The target is a YCII-related domain-containing protein from Actinomycetes.

Target sequence: MFVVLLQYTAPESEIDAQLVDHYEWVTQHYDAGDFIAAGHRHPRSGAVIIARAMSRGRLDAILATDPFALHKLVRYEVIEFQALRTIPELAKYADPLTPAAHK

Starting nanobody, numbered sequentially along the chain: QLQLVESGGGLVQAGGSLRLSCTASGSVNFIGWFRQGPGKEREFVANINLDSGSIYYADSVKGRFTISRDNAKNTLYLQMNSLKSEDTAVYYCAALSWSLGIIPVWGKGTRVTVSS

All structures and binding outcomes here are computed predictions, not measurements.

The first round puts arginine in place of the binder's Leu96 and is expected to reduce affinity sharply. Leucine rests against target Leu19, Val20 and Tyr23, whereas the arginine variant cannot be placed reliably. This hydrophobic patch probably suits a long, charged side chain poorly. The starting design remains the current lead.

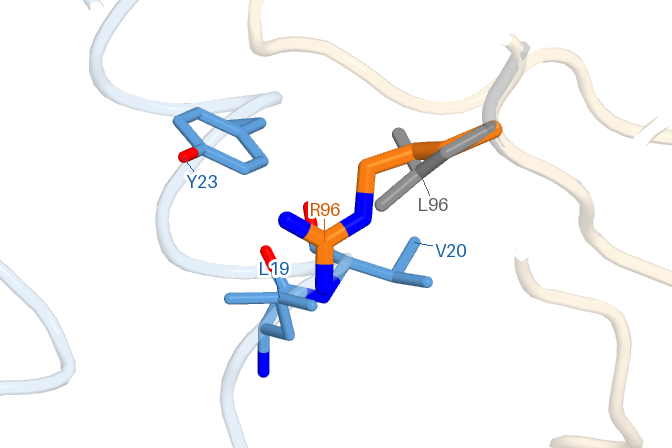
Arginine (orange) in place of Leu96 (gray), with the variant laid onto the earlier design's pose beside target Leu19, Val20 and Tyr23 (blue). Throughout, dashed lines are the polar contacts of just the one model drawn; the description keeps to bonds found in a majority of the models.

Valine in place of Tyr56 is predicted to be helpful, and this variant becomes the current lead. Tyrosine spans target Glu12, Ser13 and Asp16, while valine meets only Ser13, and binder Ala94 loses contact with target Val20. A compact side chain may fit this polar stretch more easily than a bulky ring.

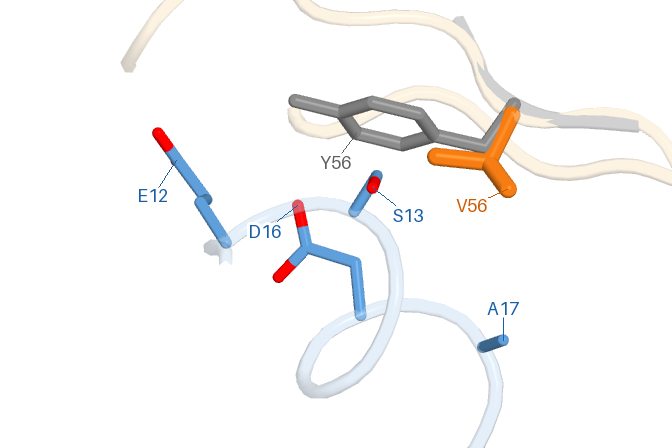
Valine in place of Tyr56, near target Glu12, Ser13, Asp16 and Ala17.

Asparagine in place of Ser52 is predicted to be harmless but brings no gain, so it is not kept. Both side chains only graze target Glu12, which suggests that this position contributes little.

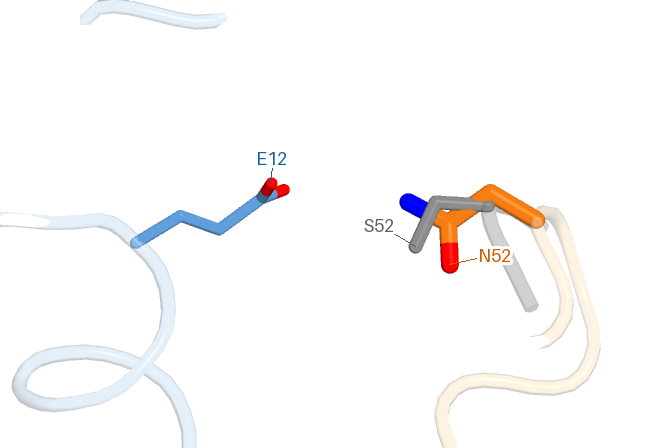
Asparagine in place of Ser52, beside target Glu12.

With lysine in place of Phe30, the nanobody is far less likely to bind, by the model. The ring lies against target Asp16, Leu19 and Val20, but lysine yields no dependable arrangement of the complex. Its charge may cost more beside the hydrophobic residues than pairing with the aspartate could repay. Phenylalanine stays.

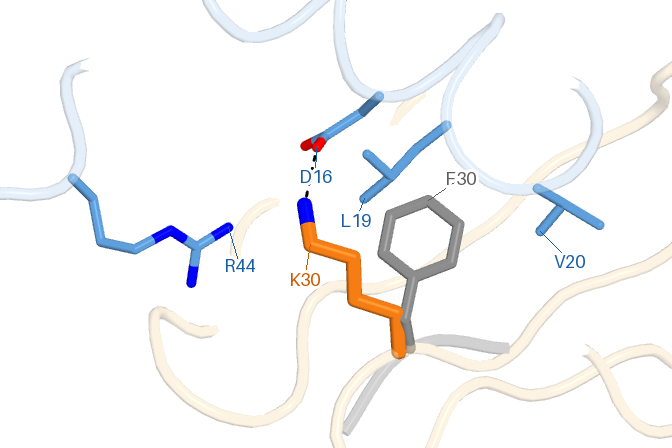
Lysine in place of Phe30, with target Asp16, Leu19, Val20 and Arg44.

Methionine in place of Phe30 leaves expected affinity about the same and is not adopted. It retains contact with target Asp16 and Leu19 while giving up Val20. A flexible nonpolar chain apparently can stand in for the aromatic ring.

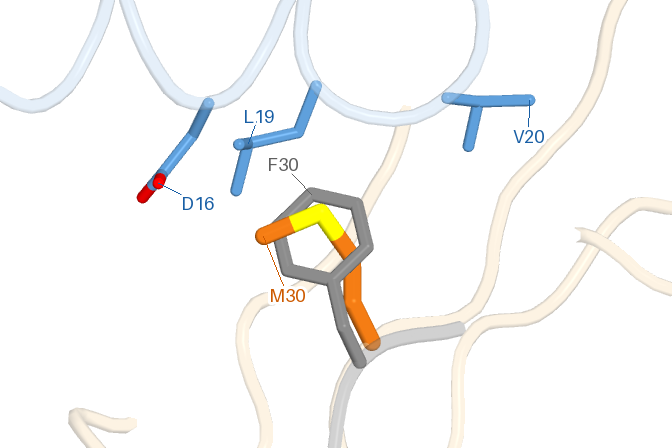
Methionine in place of Phe30, near target Asp16, Leu19 and Val20.

The next round, glutamine in place of Ile103, is expected to enhance affinity. In the current lead, isoleucine only brushes target Thr27. Glutamine settles against it, and neighboring binder Ile102 gains contact with target Val26. A longer, polar side chain may better match the threonine on this helix. The edit is carried forward.

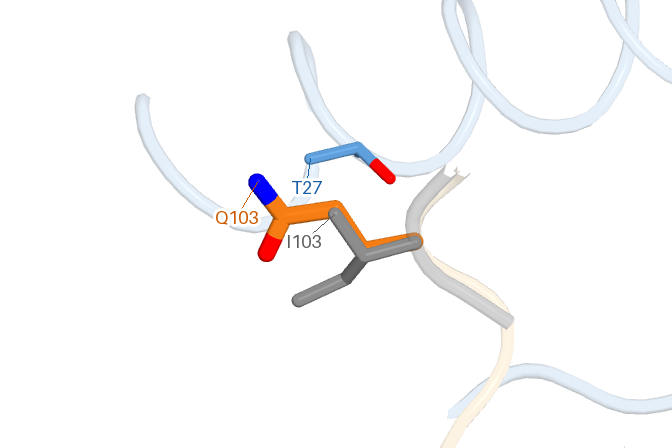
Glutamine in place of Ile103, beside target Thr27.

Leucine in place of Trp98 is predicted to destabilize the complex severely and is set aside. Tryptophan leans on target Tyr23 and His40, which leucine scarcely reaches, and binder Phe30 also loses target Val20. The broad indole seems to bridge the target's helix and strand in a way the smaller side chain cannot.

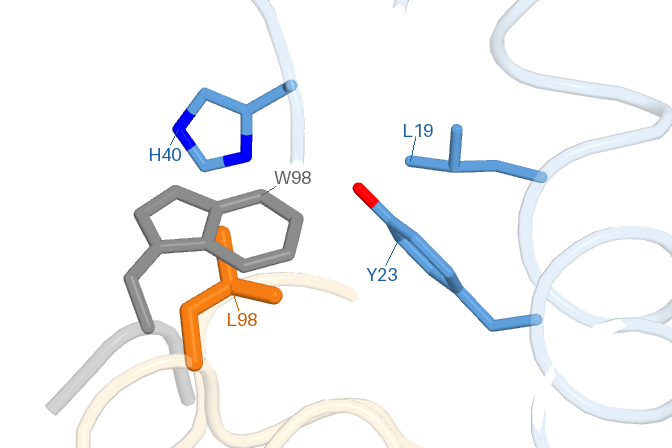
Leucine in place of Trp98, with target Leu19, Tyr23 and His40.

Asparagine in place of Ser54 is expected neither to help nor to hurt. A glancing contact with target Asp16 gives way to a hydrogen bond with target Glu12. Such a bond may do little more than replace bonds to water, and the current lead is unchanged.

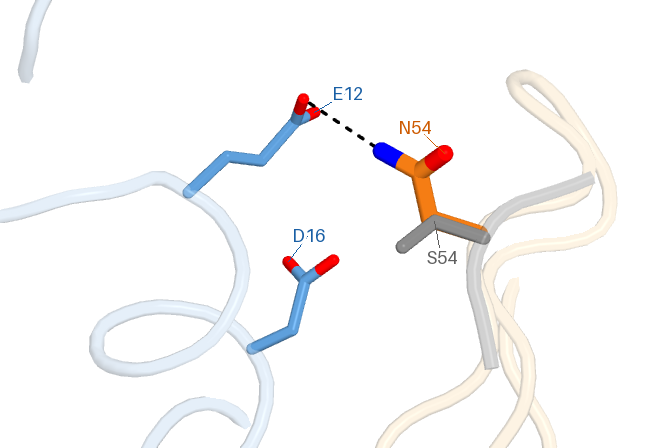
Asparagine in place of Ser54, near target Glu12 and Asp16.

Leucine in place of Phe30 is predicted to stabilize the complex and joins Val56 and Gln103 in the current lead. Like methionine, it keeps target Asp16 and Leu19 and loses Val20. Here, however, binder Asn49 also gains close contact and a hydrogen bond with target Asp16, and binder Trp98 reaches target Leu19. The benefit may come from leucine's shape letting these neighbors sit closer.

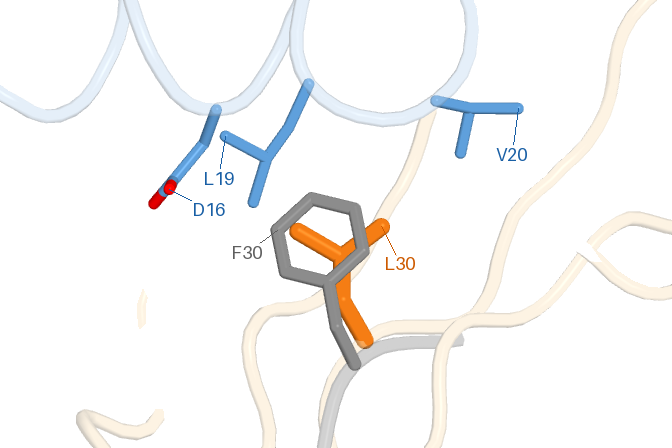
Leucine in place of Phe30, beside target Asp16, Leu19 and Val20.

Leucine in place of Trp98, now alongside Leu30, is expected to hurt. Tryptophan touches target Leu19, Tyr23 and His40, whereas leucine holds only His40. The predicted loss is milder than before, but again suggests that leucine fills this site poorly. Tryptophan is retained.

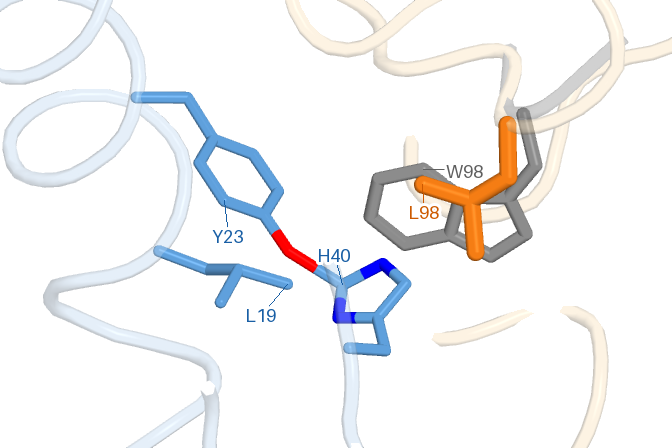
Leucine in place of Trp98, shown with target Leu19, Tyr23 and His40.

Tyrosine in place of Leu96 is predicted to be very harmful and is dropped. Leucine's fit against target Leu19, Val20 and Tyr23 gives way to a complex too uncertain to interpret. Tyrosine and arginine are both larger and more polar than leucine, so crowding, polarity or both could be responsible.

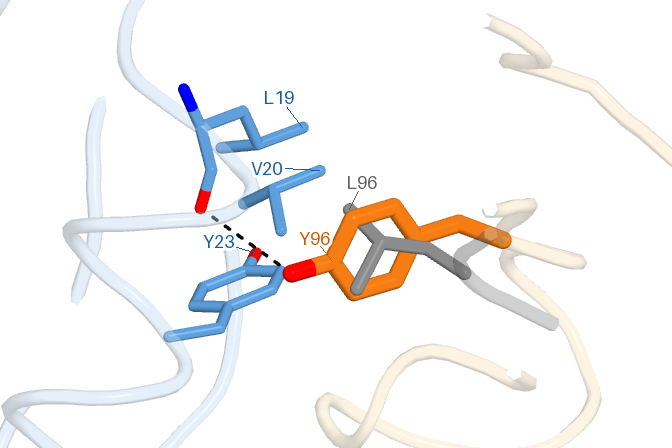
Tyrosine in place of Leu96, near target Leu19, Val20 and Tyr23.

With asparagine in place of Gln103, predicted affinity hardly moves. The shorter amide preserves the contact with target Thr27 and adds a hydrogen bond to it. Either amide appears to suit the threonine, and the current lead keeps glutamine.

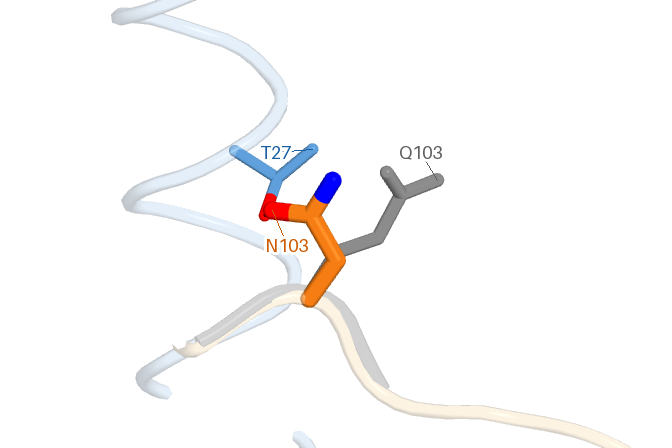
Asparagine in place of Gln103, beside target Thr27.

Methionine in place of Val56 is expected to reduce affinity and is not carried forward. Both residues sit against target Ser13, so the contacts do not explain the difference. Together with the tyrosine result, it suggests a preference for a short, branched side chain.

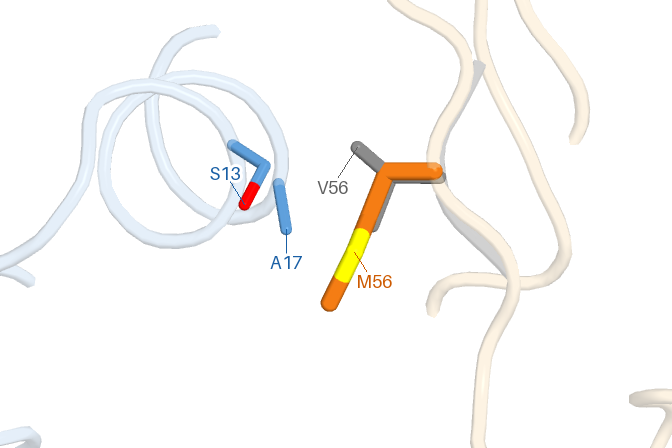
Methionine in place of Val56, with target Ser13 and Ala17.

Tyrosine in place of Trp98 is predicted to be harmless, though it does not displace the current lead. It keeps target His40 and loses Leu19 and Tyr23, just as leucine does in the same background. Since leucine fares worse, an aromatic ring beside the histidine may matter more than the breadth of contact.

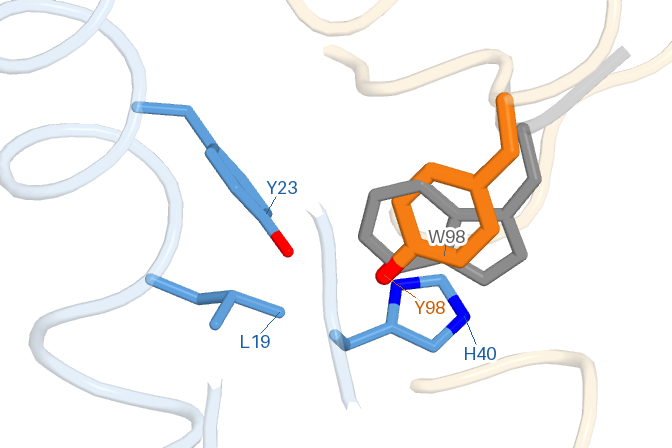
Tyrosine in place of Trp98, near target Leu19, Tyr23 and His40.

Asparagine in place of Pro104 makes the design much less likely to bind, by the model. Proline nestles among target Val20, Tyr23 and Glu24, while asparagine offers only a hydrogen bond to the Val20 backbone. Binder Ile102, Gln103 and Trp106 also lose their packing against target Val26, Thr27 and Glu24, respectively. Proline's rigid ring probably holds this loop against the helix, and it stays.

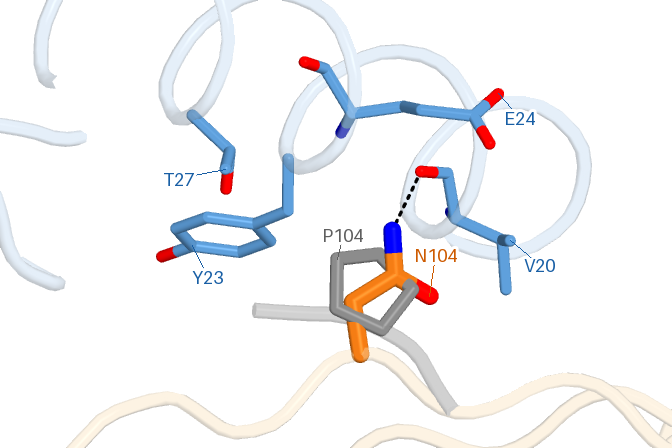
Asparagine in place of Pro104, with target Val20, Tyr23, Glu24 and Thr27.

Glycine in place of Ile102 is expected to help and enters the current lead. Isoleucine contacts target Tyr23, Val26 and Ala38, while glycine merely skims Tyr23, so the contacts do not account for the gain. Glycine's backbone freedom may relieve strain in the loop.

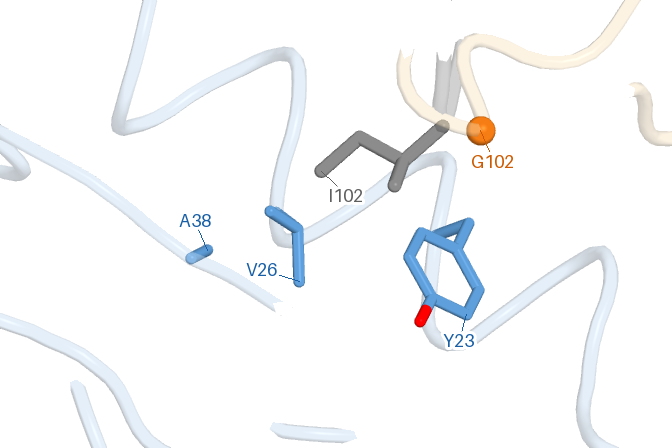
Glycine in place of Ile102, near target Tyr23, Val26 and Ala38.

The best design of the series combines leucine in place of Phe30, valine in place of Tyr56, glycine in place of Ile102 and glutamine in place of Ile103. By the model, it is far more likely to bind than the starting nanobody, and its interface is predicted with confidence.

Final sequence: QLQLVESGGGLVQAGGSLRLSCTASGSVNLIGWFRQGPGKEREFVANINLDSGSIVYADSVKGRFTISRDNAKNTLYLQMNSLKSEDTAVYYCAALSWSLGGQPVWGKGTRVTVSS

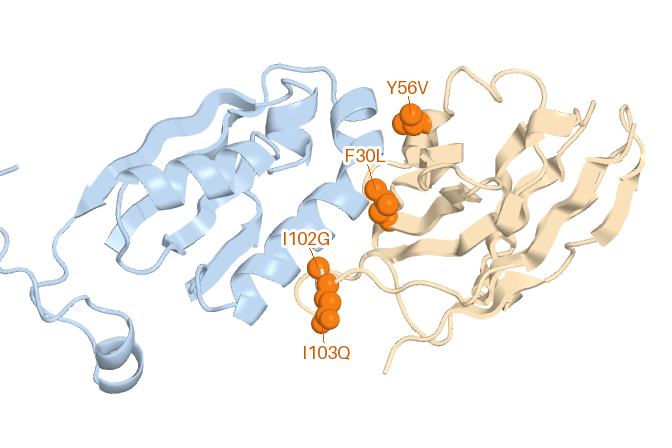
The whole final complex, with the target in pale blue, the binder in pale orange and the side chains that differ from the start as orange spheres.

The predictions favor a binder that covers the target's helical patch of Leu19, Val20 and Tyr23 with closely fitting nonpolar side chains. On the binder, this means leucine at positions 30 and 96, proline at 104, and tryptophan or tyrosine at 98 to meet target His40. Around that core, they favor a compact valine at 56, glycine at 102, and an amide at 103 facing target Thr27.

Other modelled contacts complete the interface, although no round tests them. Binder Phe34 and Trp106 cover target Val20, and binder Phe44 meets target Ala17. Binder Asn47 and Asn49 form hydrogen bonds with target Asp16, while target Glu24 takes a salt bridge from binder Arg42 and a hydrogen bond from binder Trp106.

The predictions argue against a positive charge at binder position 30 or 96, a bulky ring at 96, leucine at 98, large side chains at 56, and trading Pro104 for asparagine. Added hydrogen bonds at 54 and 103 bring no expected gain, so shape and fit appear to be better guides for this target than extra contacts alone.